# Shaping a minibinder for a Streptomyces DUF6415 protein

A lone tryptophan sits on a helix of the target, a DUF6415 family natural product biosynthesis protein from Streptomyces. The surrounding site mixes acidic side chains with arginines and a few nonpolar ones, spread over helices and loops.

The target sequence: MTATRPGVDAMEVHALITEALGATGVLPPHARLAELDEQLREEINRLIPIVRDKSDHTELRSRDWYALQQAADHAEDSLTYKLDEQPLAGALHVAELARRLCALQQAEGAKA

The starting binder, 78 residues long: SEEEGGEPSPEQKERIKRELMRIMAFLIKFIFRAKSPKGLALLKEQLEKIKNAKPKNMKEAKAAREESRRVVEEAVAQ

Structure prediction before any mutation:
Amino acid sequence: MTATRPGVDAMEVHALITEALGATGVLPPHARLAELDEQLREEINRLIPIVRDKSDHTELRSRDWYALQQAADHAEDSLTYKLDEQPLAGALHVAELARRLCALQQAEGAKA
Amino acid sequence: SEEEGGEPSPEQKERIKRELMRIMAFLIKFIFRAKSPKGLALLKEQLEKIKNAKPKNMKEAKAAREESRRVVEEAVAQ
Repeated sequence: MTATRPGVDAMEVHALITEALGATGVLPPHARLAELDEQLREEINRLIPIVRDKSDHTELRSRDWYALQQAADHAEDSLTYKLDEQPLAGALHVAELARRLCALQQAEGAKA
Repeated sequence: SEEEGGEPSPEQKERIKRELMRIMAFLIKFIFRAKSPKGLALLKEQLEKIKNAKPKNMKEAKAAREESRRVVEEAVAQ
């Protein structure tokens, strides 16, 4: 157990990720996909600067530095796409955001 | 590890350059997807600011990154 955040429940984030990763199988209605999209973006936006700050204290061009930068870069790229109105494309999108969030969480914890 | 006094080393200069290039790439992606004329204008103005920026250390480069993130948030809200 690590002290991680003011005001955000780690169990809520885990549940969010779990639901989003399963979205292509469940195919939730668009309204639910929109809620997942918003919540995933919020957490991704919170973690990106944390991961980038850790890379500032990591040896330039080391394996670890590259992994930190890549996690942040991939997450930022995913933020540039909008939730698709087509149900399967929307589900694929939120599942991708969830995978990027998982990678950010892993990158954040790997240095602690 | 926190502040860099004086002149940046070659490695630090490279970190600064890469950060600026990533900020520009970030802004450009939002520019291509902008839906609001006001949001687009904010993003283009920030891009020009970053293109002309001369941060002296990573602290200043990080401040530019944070400013650009705030500009994106405002632009999307437009």

All structures and binding changes here are a computational model's predictions, not experimental observations. The starting binder has no reliably predicted position on the target. Each round makes substitutions in the running best binder and compares the result with it.

## Round 1: glutamate in place of Gly5

With glutamate in place of Gly5, computed binding goes up sharply, and this becomes the running best. The binder now docks in a defined way, yet Glu5, in a loop, makes no lasting contact with the target. Any help it gives is presumably indirect.

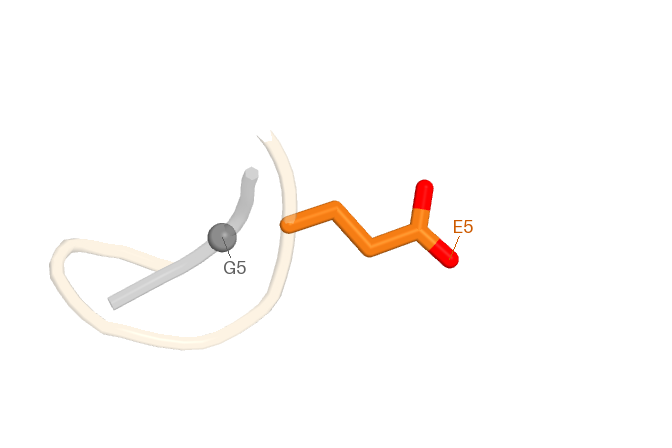
Glutamate (orange) in place of Gly5 (gray), with no target residue, blue in these close-ups, near enough to draw. The close-ups each come from a single predicted structure, whose polar contacts are dashed; the text counts only contacts that most of the models share.

## Round 2: lysine in place of Arg18

Lysine in place of Arg18 is predicted to be very damaging. In the binder's first helix, Arg18 rests against the target's Trp65, despite the like charge of nearby Arg61. With lysine, the model cannot place the binder reliably. Keeping the positive charge is evidently not enough.

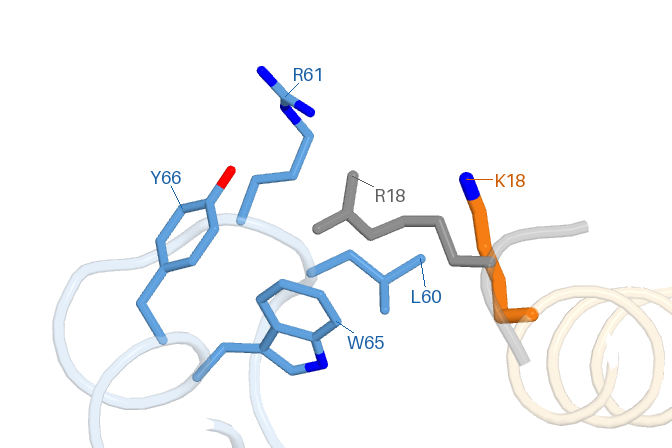
Lysine in place of Arg18, with target Leu60, Arg61, Trp65 and Tyr66.

## Round 3: threonine in place of Arg69

Threonine in place of Arg69 comes out behind in the prediction. From the third helix, arginine hydrogen-bonds to the target's Asn45, leans on Ile48 and forms a salt bridge with Glu76. Short, neutral threonine probably cannot span these partners. The binder docks differently, with Thr69 against target Arg61 and Trp65.

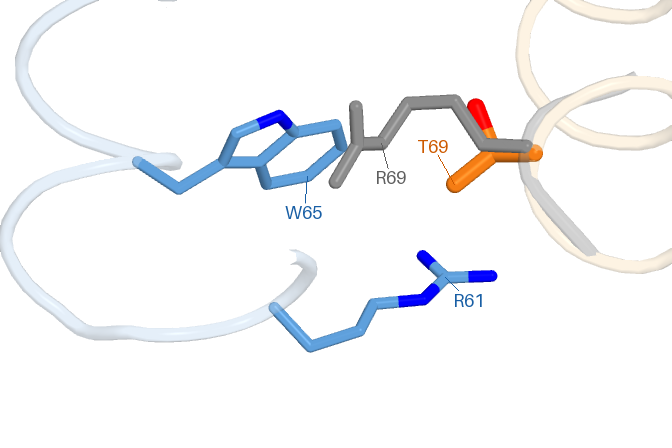
Threonine in place of Arg69 near target Arg61 and Trp65, with the old binder laid onto the new pose.

## Round 4: arginine in place of Lys62

Computed binding goes down steeply with arginine in place of Lys62. This third-helix lysine pairs with target Asp53, whereas arginine pairs with Asp56 and lies against Arg52. Meanwhile the binder's Arg22 trades target Glu76 for Asp73. A conservative substitution can thus rearrange salt bridges elsewhere, which may explain the cost.

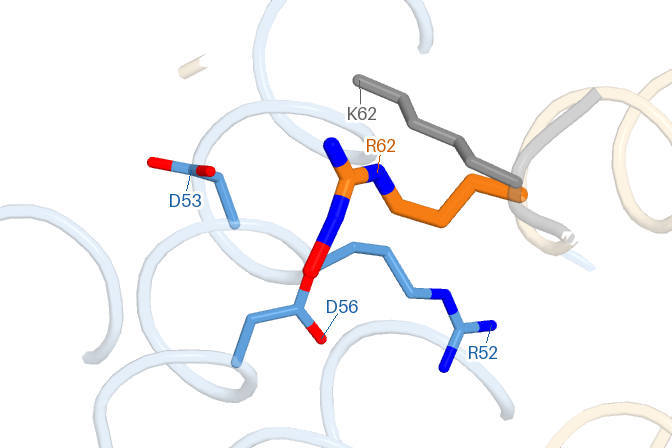
Arginine in place of Lys62 near target Arg52, Asp53 and Asp56, with the old binder laid onto the new pose.

## Round 5: alanine in place of Arg18

Alanine in place of Arg18 is predicted to be damaging. Where arginine lies on the target's Trp65, the small methyl group only grazes Leu60, Arg61 and Trp65. The binder shifts: its Arg22 moves onto Trp65, and its Glu14 no longer rests on Leu60.

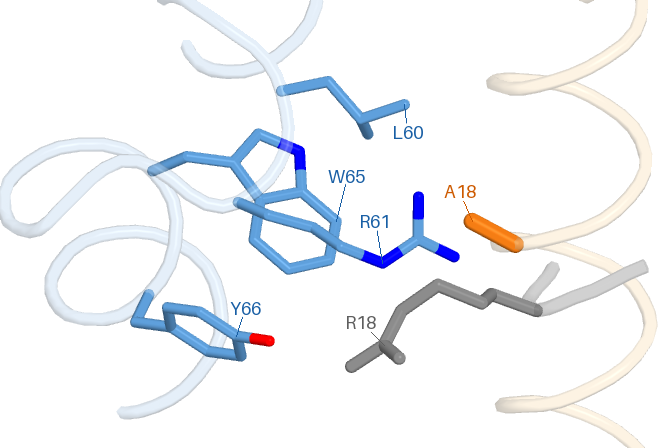
Alanine in place of Arg18, with target Leu60, Arg61, Trp65 and Tyr66.

## Round 6: isoleucine in place of Arg22

Isoleucine in place of Arg22 comes out far behind in the prediction. This first-helix arginine lies along the target's Arg52 and forms a salt bridge with Glu76. With isoleucine, no dependable pose remains, suggesting that this polar patch needs reach and charge that a hydrophobic residue lacks.

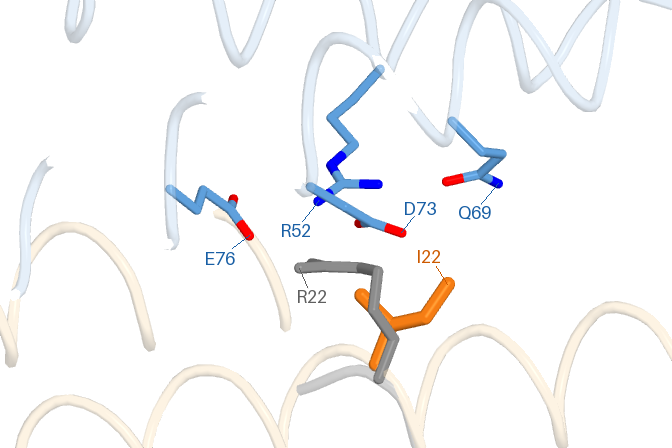
Isoleucine in place of Arg22, laid onto the earlier pose, with target Arg52, Gln69, Asp73 and Glu76.

## Round 7: glycine in place of Lys17

Glycine in place of Lys17 is predicted to be advantageous and joins Glu5 in the running best. Neither residue at this first-helix position touches the target consistently, and glycine usually destabilizes helices, so the gain goes unexplained.

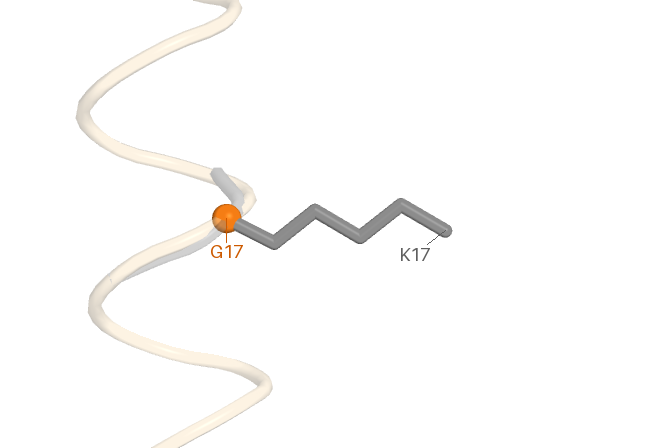
Glycine in place of Lys17, with no target residue close enough to draw.

## Round 8: phenylalanine in place of Arg18

With phenylalanine in place of Arg18, computed binding goes down a long way. The ring avoids the like charge beside target Arg61, but settles on Leu60 and Arg61 instead of Trp65. The binder also loses salt bridges from its Arg22 to Glu76 and its Arg65 to Asp56, plausibly outweighing that relief.

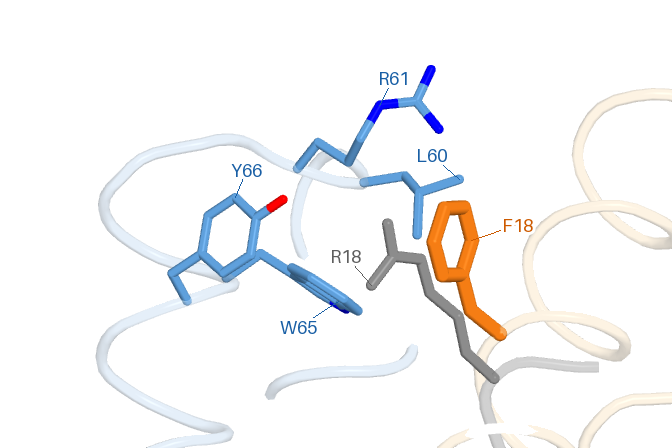
Phenylalanine in place of Arg18, with target Leu60, Arg61, Trp65 and Tyr66.

## Round 9: aspartate in place of Glu14, asparagine in place of Arg33, alanine in place of Val76

Together, aspartate at 14, asparagine at 33 and alanine at 76 are predicted to be severely damaging. Beforehand, Glu14 contacts target Leu60 and pairs with Arg61, Arg33 hydrogen-bonds to and rests on Thr80 and Tyr81, and Val76 brushes Lys82. Every replacement is shorter and the docking becomes uncertain, but no single substitution can be blamed.

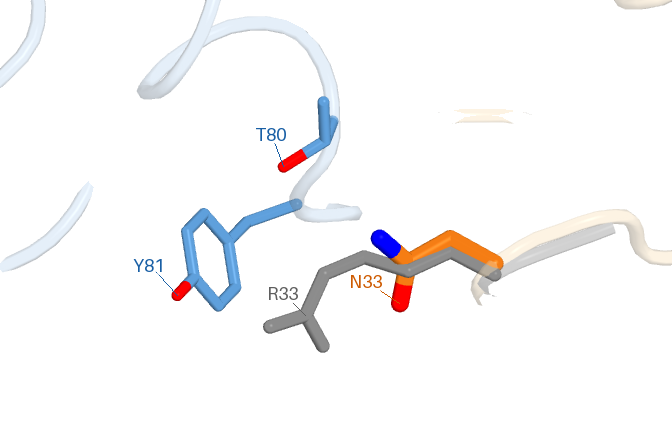
Asparagine in place of Arg33, laid onto the earlier pose, with target Thr80 and Tyr81.

## Round 10: phenylalanine in place of Glu14

Computed binding goes down heavily with phenylalanine in place of Glu14, and the binder loses its defined position. A ring could in principle cover target Leu60, but cannot replace the salt bridge to Arg61. This first-helix position seems to need an acid with enough reach.

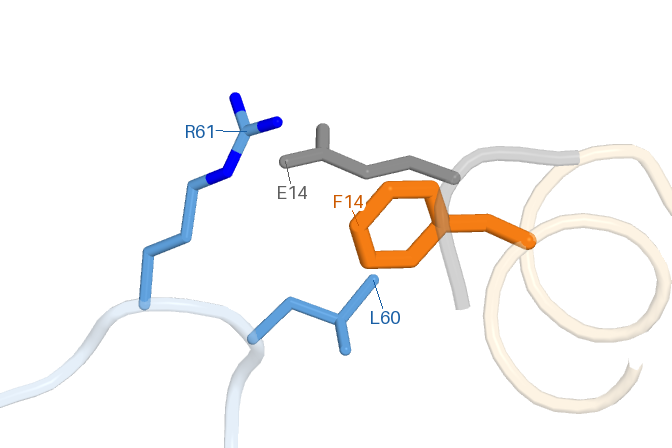
Phenylalanine in place of Glu14, with target Leu60 and Arg61.

## Round 11: isoleucine in place of Glu11, leucine in place of Arg22, glutamine in place of Arg69

The variant with isoleucine at 11, leucine at 22 and glutamine at 69 comes out far behind in the prediction. In the running best, Glu11 touches target Leu60, and both arginines pair with Glu76. The variant has no trustworthy pose. Leaving Glu76 without these partners is a plausible cause, though the effects cannot be separated.

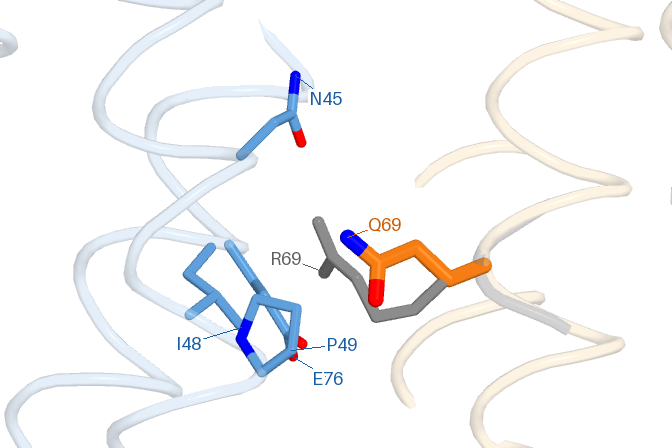
Glutamine in place of Arg69, laid onto the earlier pose, with target Asn45, Ile48, Pro49 and Glu76.

## Round 12: arginine in place of Glu73

Arginine in place of Glu73 is predicted to be strongly damaging. Both residues merely skim the target's Asn45 from the third helix. Elsewhere, binder Arg22 gains a hydrogen bond to Gln69 and Lys62 a salt bridge to Asp56, so the contacts do not explain the loss.

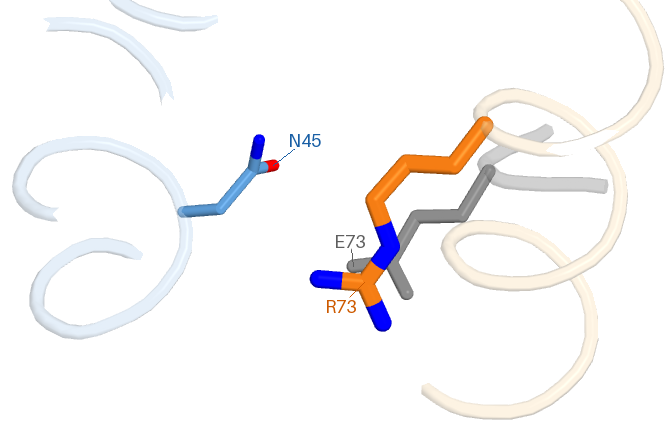
Arginine in place of Glu73, with target Asn45.

## Round 13: leucine in place of Lys29

Leucine in place of Lys29 makes computed binding go down sharply. The first-helix lysine forms a salt bridge with target Asp77, which leucine cannot do, and the model no longer settles on a pose. That charge pair probably helps hold the helix in place.

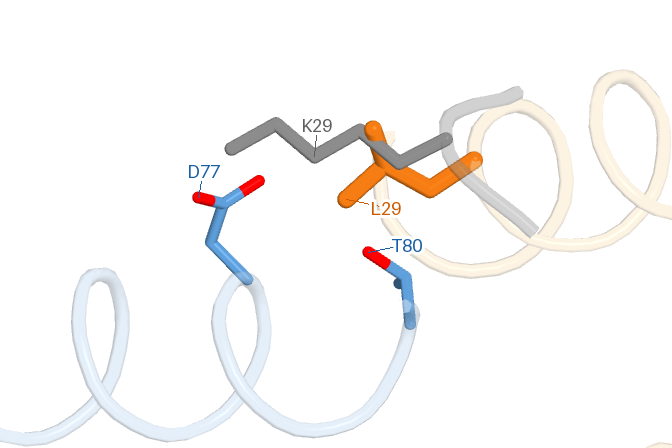
Leucine in place of Lys29, with target Asp77 and Thr80.

## Round 14: phenylalanine in place of Arg18, leucine in place of Phe30, leucine in place of Ala64

With phenylalanine at 18 and leucine at 30 and 64, computed binding goes up greatly, and all three enter the running best. Phe18 now lies on the target's Trp65 and Gln69, without arginine's like charge near Arg61. Leu30 keeps Phe30's contact with target Thr80 but not Leu79, while position 64 still has no regular target partner. Binder Phe26 gains contact with Asp77, and Val76 with Thr80.

Phe18 alone fared badly in round 8, before leucines were added. They may let the ring sit differently, but the credit belongs to the combination.

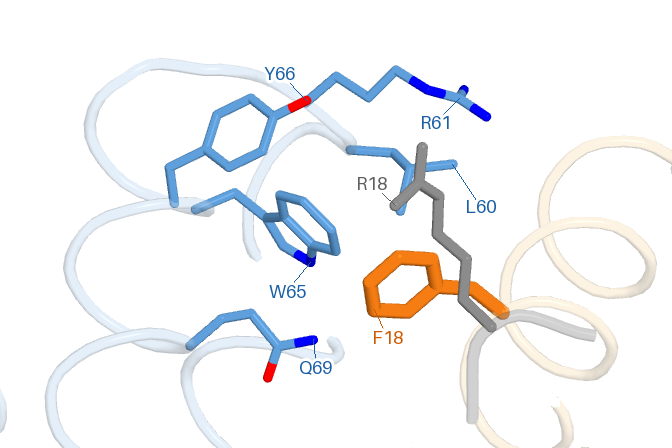
Phenylalanine in place of Arg18, with target Leu60, Arg61, Trp65, Tyr66 and Gln69.

## Round 15: tyrosine in place of Arg69

Tyrosine in place of Arg69 comes out far behind in the prediction. It still touches target Glu76, but a hydrogen bond replaces the salt bridge, and the contacts with Asn45 and Ile48 disappear. As with threonine, a neutral residue seems unable to do all of arginine's jobs.

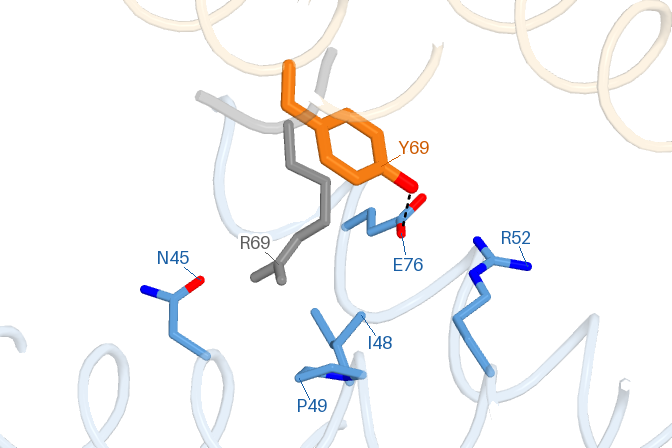
Tyrosine in place of Arg69, with target Asn45, Ile48, Pro49, Arg52 and Glu76.

## Round 16: alanine in place of Phe18, serine in place of Lys62, aspartate in place of Glu66

Alanine at 18, serine at 62 and aspartate at 66 are together predicted to be tolerated, and the running best stays unchanged. Ala18 gives up target Trp65 and Gln69 and just grazes Arg61, Ser62 loses the salt bridge to Asp53, and Asp66 loses a faint touch on Pro49. Why this costs so little is unclear, but these contacts appear dispensable in this combination.

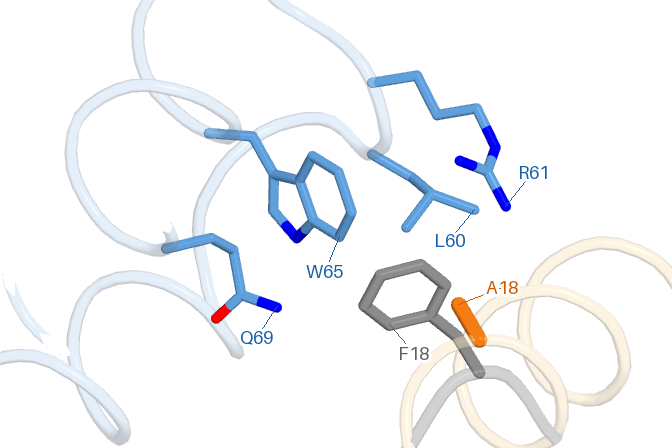
Alanine in place of Phe18, with target Leu60, Arg61, Trp65 and Gln69.

## Round 17: methionine in place of Val76

Computed binding goes down markedly with methionine in place of Val76. Valine, on the third helix, sits against target Thr80, while the longer methionine only brushes Thr80 and Lys82. Binder Arg22 also loses Arg52 and Glu76, suggesting that a poor local fit can disturb distant contacts.

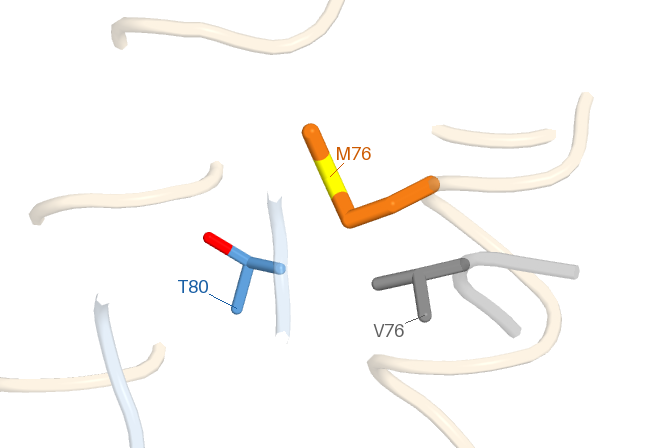
Methionine in place of Val76, with target Thr80.

## Round 18: tryptophan in place of Phe18

Tryptophan in place of Phe18 is predicted to be highly damaging. The larger ring keeps target Trp65 but loses Gln69, and binder Arg22 leaves Arg52 and Glu76 for Gln69. The cost may lie in that displaced arginine.

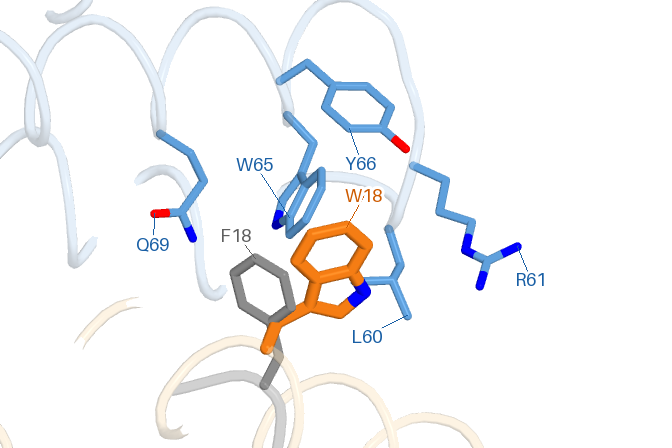
Tryptophan in place of Phe18, with target Leu60, Arg61, Trp65, Tyr66 and Gln69.

## Round 19: valine in place of Ala25, threonine in place of Ser68, methionine in place of Val76

Valine at 25, threonine at 68 and methionine at 76 together come out behind in the prediction. Positions 25 and 68 have no stable target contact before or after. Met76 again trades valine's fit on target Thr80 for glancing contacts, and binder Phe26 loses Asp77. The loss is smaller than with methionine alone, so the other substitutions may partly compensate.

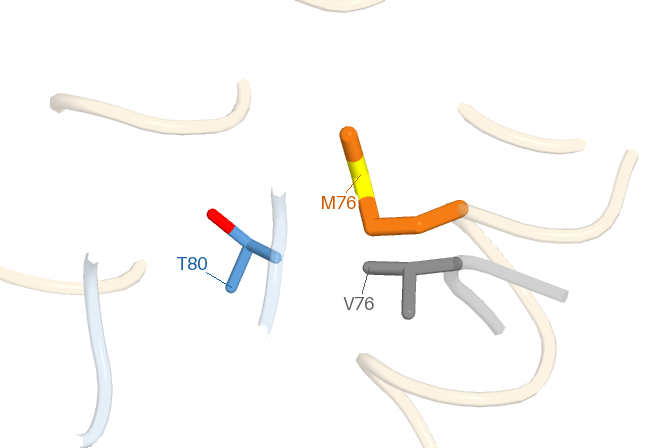
Methionine in place of Val76, beside target Thr80.

## The overall best design

The design from round 14 is the overall best, far ahead of the start in computed binding and with a confidently predicted interface. It carries Glu5, Gly17, Phe18, Leu30 and Leu64.

Its sequence: SEEEEGEPSPEQKERIGFELMRIMAFLIKLIFRAKSPKGLALLKEQLEKIKNAKPKNMKEAKALREESRRVVEEAVAQ

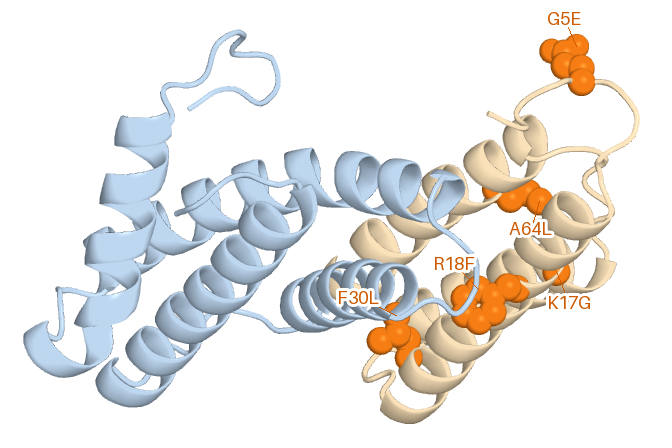
The final complex, with the target pale blue, the binder pale orange and side chains that differ from the start as orange spheres.

## What this target wants from a binder

The predictions favor long, positive side chains facing the target's acids from the binder's first and third helices. Arg22 and Arg69 share Glu76, Lys29 and Arg33 meet Asp77, and Arg65 pairs with Asp53 and Asp56. Arg33 also hydrogen-bonds to target Thr80 and Tyr81. At the target's loop, binder Glu14 supplies an acid for Arg61, while Arg15, never varied, hydrogen-bonds to the backbone of Ser55, Asp56 and Thr58.

Nonpolar contacts appear to depend on fit. Binder Phe26, Leu30 and Val76 gather around target Thr80. Phe18 covers target Trp65, but is favored only alongside the two new leucines, and can be given up together with Lys62 and Glu66. Glu5 and Gly17 are favored for reasons the contacts do not reveal.

The predictions argue against uncharged replacements at binder positions 14, 22, 29 and 69, lysine or tryptophan at 18, arginine at 62 or 73, and methionine at 76. Above all, they favor keeping the salt bridges to the target's Glu76, Asp77 and Arg61 intact.